Fitting a helical minibinder to YlqD

How does a small protein hold on to a greasy patch surrounded by charges? That was the problem posed by this site on the YlqD protein from Sinobaca, where methionine, leucine, isoleucine and phenylalanine side chains from helices and strands lay beside a lysine-rich border. A binder had to cover the nonpolar surface while offering the nearby polar groups something in exchange for the water they lost.

The target sequence was: MNIIKKVTVKHVLTESLREKMLADFGKQKKKLQTEIEQLRFQLQKYKKSNGQSNQQAVDRLGQEAKKREDKNDKLDKQITRLKDLAVGTEISFGQVDQVKDVQVGDAWIGGSREEIIVKDQRVIEIRAVEAEDTNGMV

The starting design, a 68-residue minibinder, was: MKTRNELKEEFKQKFDDLLDEYQDIVDEKYDELMESGDEDAADQLALGFQIFRSDATDIVDEFLEKLD

Structure prediction before any mutation:
Amino acid sequence: MNIIKKVTVKHVLTESLREKMLADFGKQKKKLQTEIEQLRFQLQKYKKSNGQSNQQAVDRLGQEAKKREDKNDKLDKQITRLKDLAVGTEISFGQVDQVKDVQVGDAWIGGSREEIIVKDQRVIEIRAVEAEDTNGMV
Amino acid sequence: MKTRNELKEEFKQKFDDLLDEYQDIVDEKYDELMESGDEDAADQLALGFQIFRSDATDIVDEFLEKLD
């Protein structure tokens, strides 16, 4: 009988990966800052007009600006976190399915799992790990 | 009629919009993990997704540059 087990993918932080991620964060921030400036300019135009029937538009523009300001703040936190991480840190992202054949008489393997370690787009290790969700083992 | 460059920019805009849509989903999950006290899991999720964004963007940008 075939069963499916989840395998966690972990990515090793290198200076090359850090630099790429920081550059992409910078591009995302620049886009957000431009959009925020455009929304603030539009909002100021509506506030100066006597068109009070456009309150829905004023509210919507304000919400869109706030949304982007919040995204920019999150990017700042992520940039700080990334700069503080040491090279060699493993970042967990993604899972793959492993097909295993299980027969009567086999040792039960349902509590164990494997991890795939990726560095610069290459698998460098396949690691066996004990289940983190064990009752009474600690 | 759209030019080659107009099609490339339209495609890139749609790609970026899709990434932003998934970023919103990731941001919601991040906030849930932070509220439950799972700060390490939240950090792993956010940084992991940024690895994906960086790789996906590099692939798309490299392809679009080669179409010049």

Every structure here, and every gain, loss or lack of effect, was estimated by computation rather than measured. Each mutant was made from the running best, initially the starting design, and compared with it.

The first mutant combined D24→G and D31→A in the binder's first helix. Binder D24 had formed salt bridges with target K67 and K71, and binder D31 with target K74. The pair was predicted to weaken binding greatly. Neither replacement kept a steady hold on the target. Removing negative charge opposite the lysines was the likely cost, although glycine may also have loosened the helix.

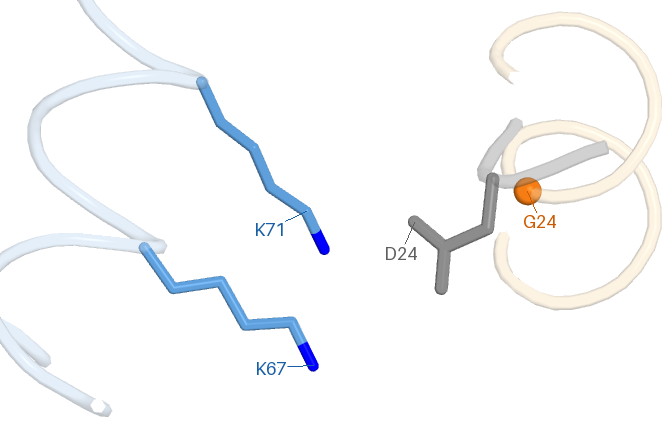
Binder D24→G near target K67 and K71, with the old side chain in gray, the new residue in orange and target residues in blue. Each close-up shows one of several predicted models, with close polar atoms joined by dashes; some don't hold up in repeat predictions, and the text doesn't count them.

In the second helix, Q50→M replaced a glutamine that lay against target M21 and F25 and hydrogen-bonded to target Q28. The result was a large predicted loss, and the mutant could not be placed reliably on the target. Methionine offers nonpolar surface but has no amide, so this spot may have needed a side chain able to both pack and hydrogen-bond.

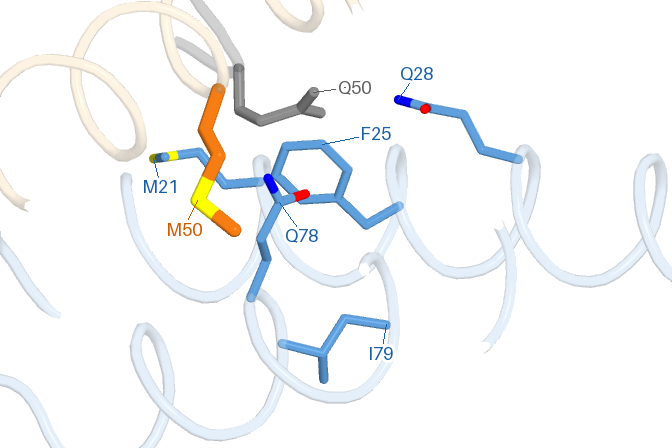
Binder Q50→M with target M21, F25, Q28, Q78 and I79.

Next came G48→N with I51→M. The glycine had only grazed target I91, S92 and F93, while the isoleucine nestled among target H11, L17, M21 and I91. Together they were predicted to be harmless, though without benefit, and were not kept. The asparagine hydrogen-bonded to the backbone of target S92, and the methionine traded target L17 for F93. Binder D55 lost its salt bridge to target K20, so gains and losses may have cancelled.

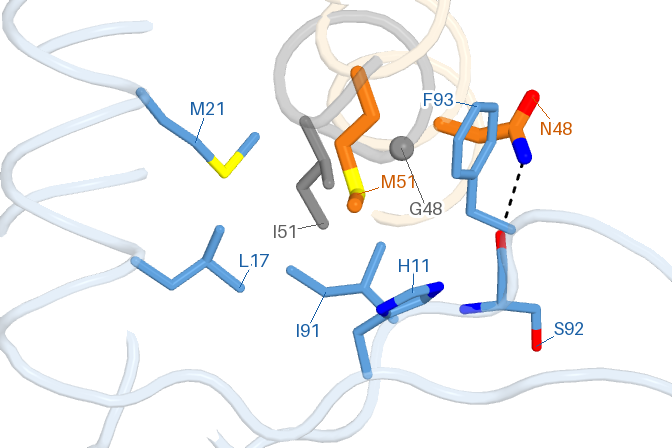
Binder I51→M and G48→N among target H11, L17, M21, I91, S92 and F93.

G48→N was then made alone, putting a side chain where glycine had skimmed the target strand from I91 to F93. This was predicted to be very harmful, and no dependable bound arrangement emerged. Space beside the strand was probably tight. The methionine at binder position 51 had apparently compensated in the previous mutant, though the contacts did not reveal how.

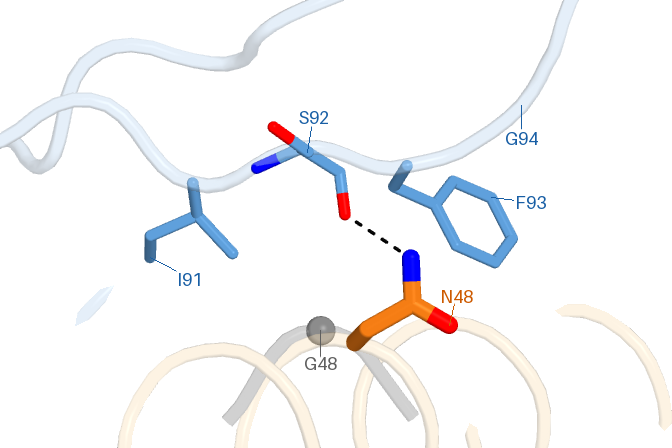
Binder G48→N beside target I91, S92, F93 and G94.

Another mutant paired that same G48→N with Q44→N, shortening a glutamine that had touched target I91 and hydrogen-bonded to the backbone of target S92. The combination was predicted to diminish binding sharply, and the binder's placement was uncertain. Since G48→N had done as much alone, little could be concluded about the shorter amide, except that it offered no rescue.

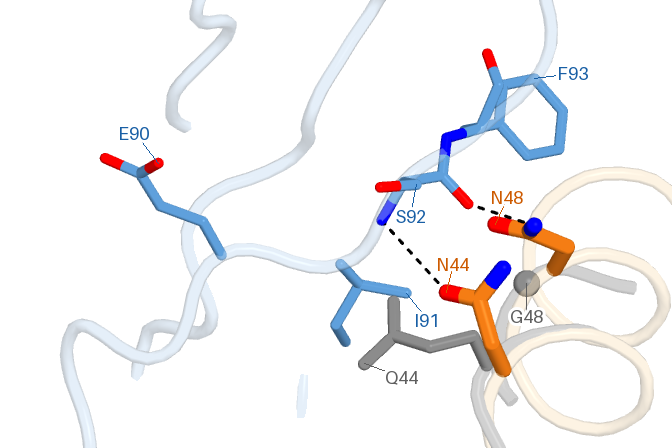
Binder Q44→N and G48→N along target E90, I91, S92 and F93.

L45→A and D61→Q altered second-helix residues that had no persistent contact with the target. Predicted binding was essentially unchanged, and the starting design remained the running best. The new residues did not engage the target either, which probably explained the indifference.

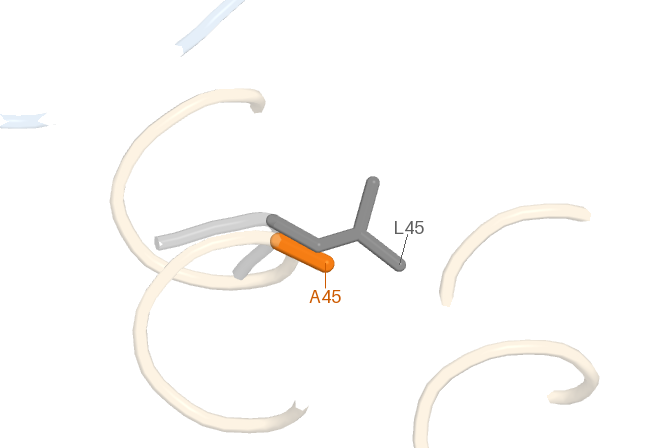
Binder L45→A, with no target residue near enough to be drawn.

G48→L was tried with D58→W. The glycine had sat by the target strand, and the aspartate had paired with target K20 while lying near the like charge of target D24. A large predicted loss followed, with no trustworthy structure for the complex. Leucine may have crowded the strand, or tryptophan may have cost a useful salt bridge; the two effects could not be separated.

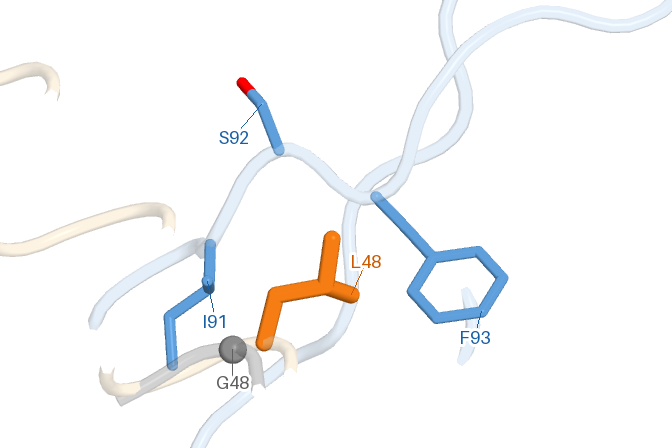
Binder G48→L next to target I91, S92 and F93.

Q13→S and Q44→R replaced one glutamine with no steady target contact and another that had touched target I91 and bonded to the S92 backbone. They were predicted to be strongly harmful. The serine remained uninvolved, while the arginine merely brushed target E90 and I91. The lost grip on the strand at binder position 44 was therefore the likelier cause.

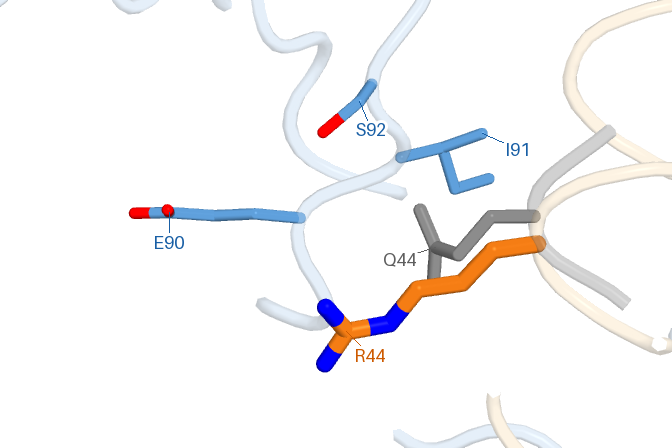
Binder Q44→R with target E90, I91 and S92.

L47→E put a carboxylate in place of a leucine that had rested on target I91. It was predicted to weaken binding severely, and the model found no convincing way to seat the binder. Burying a charge against nonpolar surface means stripping away its water with little in return, which was a plausible explanation here.

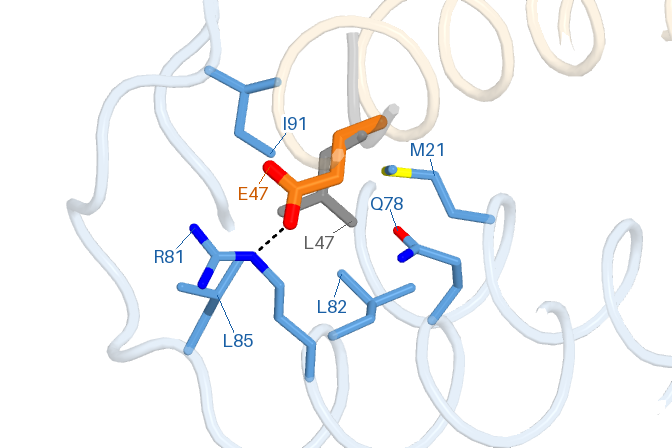
Binder L47→E amid target M21, Q78, R81, L82, L85 and I91.

D24→E and L47→I changed shapes while preserving chemical character. The binder's aspartate had paired with target K67 and K71, and its leucine had met target I91. The predicted loss was large, and the bound geometry was too uncertain to read. Isoleucine branches closer to the backbone than leucine and might have fitted poorly, but this mutant alone could not assign the blame.

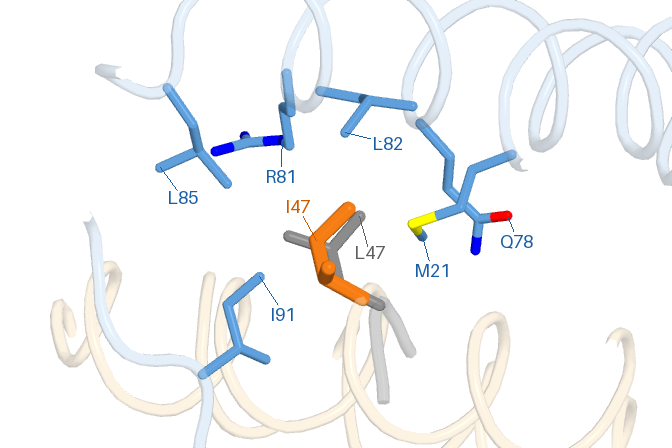
Binder L47→I surrounded by target M21, Q78, R81, L82, L85 and I91.

S54→Y enlarged a serine that had leaned on target K20 and hydrogen-bonded to target D24. The mutation was predicted to diminish binding substantially. Tyrosine still touched K20, but the hydrogen bond disappeared, as did the salt bridges from binder D55 and D58 to that lysine. The rigid ring probably disrupted this polar cluster, and new contacts elsewhere, including binder D17 with target K31, did not make up for it.

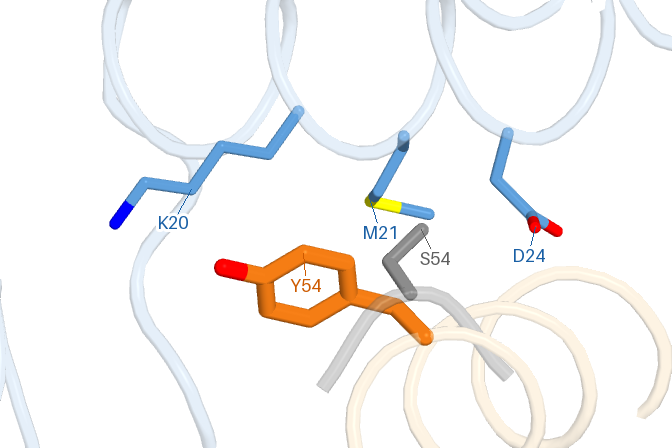
Binder S54→Y facing target K20, M21 and D24.

D43→F exchanged an aspartate, which had lain against target R81 and formed a salt bridge with it, for an aromatic ring. This was predicted to strengthen binding, and the mutant became the running best. The phenylalanine lay across target Q78 and R81, binder D40 took over the salt bridge, and binder Y30 settled against target K74 and Q78. Long polar side chains have hydrocarbon stems, and the ring likely profited from covering them while a neighbor satisfied the charge.

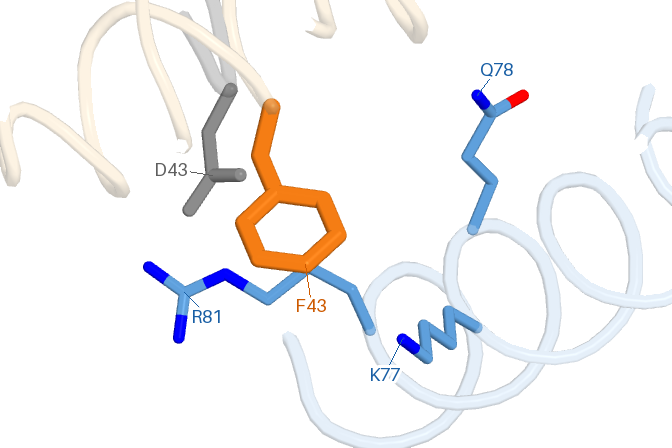
Binder D43→F with target K77, Q78 and R81.

With F43 carried forward, D24→E was combined with S54→R. Binder D24 had been paired with target K71, and the serine had contacted target K20 and D24. The changes were predicted to be harmless overall and were not adopted. Glutamate preserved the link to K71, while arginine formed a salt bridge with target D24 but approached the positive target K27, perhaps offsetting the benefit. The tolerance of D24→E here cast suspicion on L47→I in the earlier pairing.

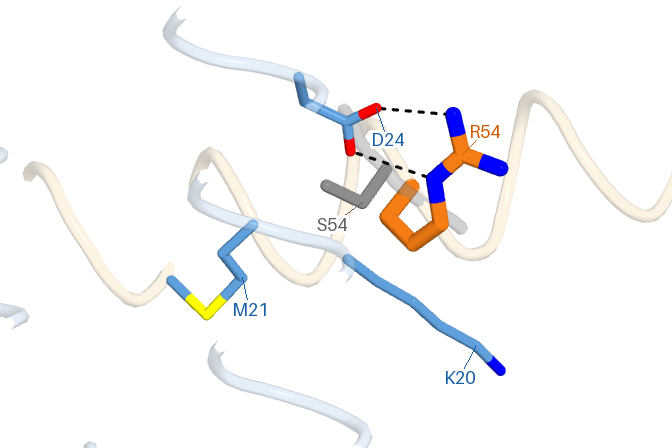
Binder S54→R near target K20, M21 and D24.

Q44→E and S54→T came next. In the running best, the glutamine hydrogen-bonded to the backbone of target E90 and S92, and the serine touched target K20 and bonded to target D24. The pair was predicted to boost binding, and both joined F43 in the running best. Glutamate lay against target S92 and hydrogen-bonded to its backbone and side chain. Threonine reached target M21 as well as K20, while binder Q50 took over the bond to target D24 and binder F49 met target F93. A better hold on the strand or the extra methyl group could have been responsible, as neither mutation was tested alone.

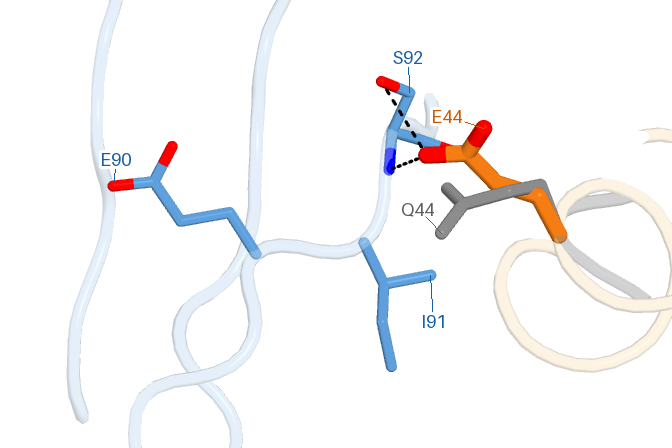
Binder Q44→E alongside target E90, I91 and S92.

D31→Y and R53→Y put tyrosines in place of an aspartate paired with target K74 and an arginine resting on target Q28. They were predicted to be markedly harmful. Binder Y31 hydrogen-bonded to the backbone of target D70, Y53 covered target D24 and Q28, and binder D27 picked up target K74. However, binder L47 lost touch with target M21 and L82, and binder Y30 with target Q78. The rings may have gained peripheral contacts at the expense of central packing.

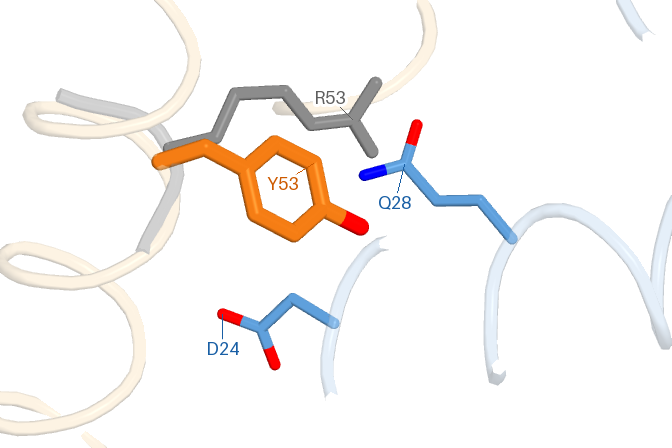
Binder R53→Y with target D24 and Q28.

L47→Q was paired with T54→W. By then the leucine sat among target M21, F25, L82 and I91, and the threonine touched target K20 and M21. The outcome was a large predicted loss, with no reliable placement of the binder. Either change might have sufficed, given the earlier results for a polar residue at binder position 47 and a large ring at 54.

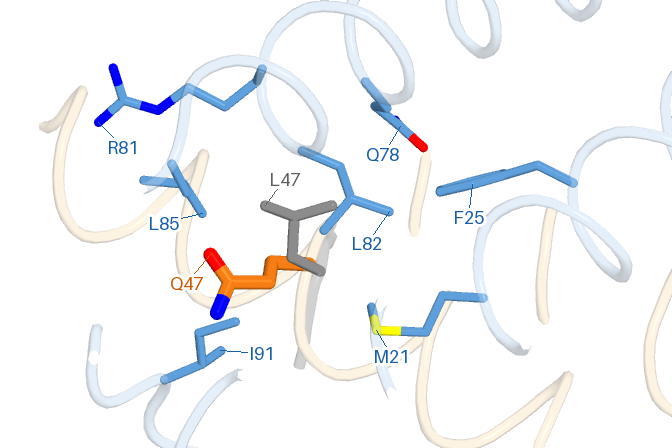
Binder L47→Q, laid onto the earlier design's pose, with target M21, F25, Q78, R81, L82, L85 and I91.

L47→F and I51→V enlarged that same leucine and trimmed an isoleucine that had touched target H11, L17, M21 and I91. There was no clear predicted gain or loss, so the running best stood. Phenylalanine kept the leucine's partners and added target Q78, R81 and L85, but valine let go of target L17, and binder E44 lost its bond to the target S92 backbone. Broader packing in one place seemed to be balanced by looser contact in others.

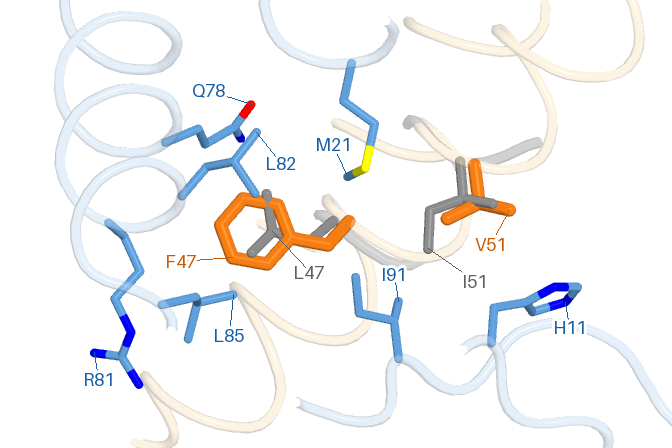
Binder L47→F and I51→V among target H11, M21, Q78, R81, L82, L85 and I91.

Q23→E added a charge to the first helix, where glutamine had made only glancing contact with target Q28. It was predicted to be harmless but no help, and was not retained. Binder E23 and D27 both formed salt bridges with target K71, while binder D24 lost its own. The lysine had apparently just changed partners.

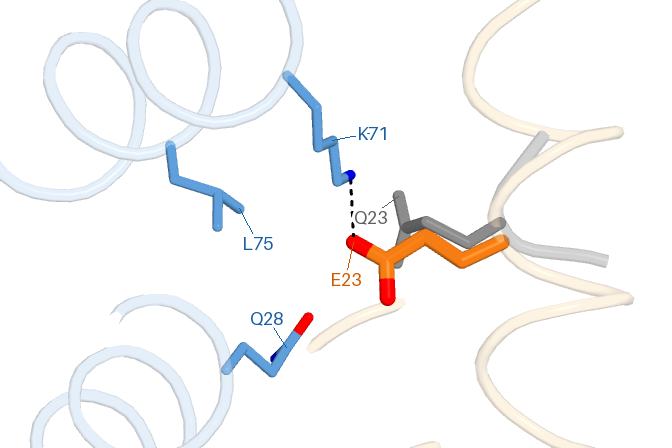
Binder Q23→E with target Q28, K71 and L75.

The best design overall thus carried D43→F, Q44→E and S54→T, which together gave a large predicted gain over the start and a confidently modelled interface.

Its sequence was: MKTRNELKEEFKQKFDDLLDEYQDIVDEKYDELMESGDEDAAFELALGFQIFRTDATDIVDEFLEKLD

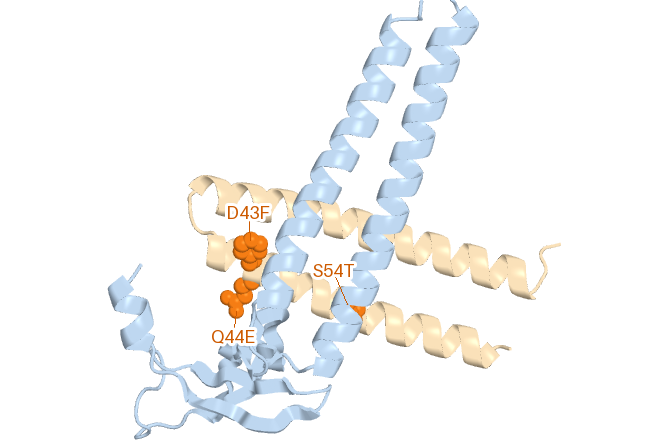
The whole final complex, with the target in pale blue, the binder in pale orange and the side chains changed from the start as orange spheres.

What, then, did this target want? At the center, the predictions favored nonpolar side chains at binder positions 47 and 51, covering the patch around target M21 and I91. Leucine and isoleucine served, and phenylalanine with valine was tolerated. Beside them, the predictions favored glutamine at 50, which both packed and hydrogen-bonded, and phenylalanine at 43 across target K77, Q78 and R81, with binder D40 nearby to meet the arginine's charge.

Toward the edges, the favored binder combined glutamate at 44, bonded to target S92, with a compact threonine at 54. Glycine was the safest choice at 48, and binder F49 and F52 covered target F93. Acidic residues at binder positions 20, 24, 31 and 58 answered target K31, K71, K74 and K20, respectively, although another acid beside an already paired lysine added nothing.

The predictions argued against burying a charge at 47, replacing the amide at 50 with methionine, or placing a large ring at 54. From paired mutations, and so with less certainty, they also discouraged arginine at 44, glutamine or isoleucine at 47, tyrosines at 31 and 53 together, and stripping the first helix of the acids that faced the target's lysines.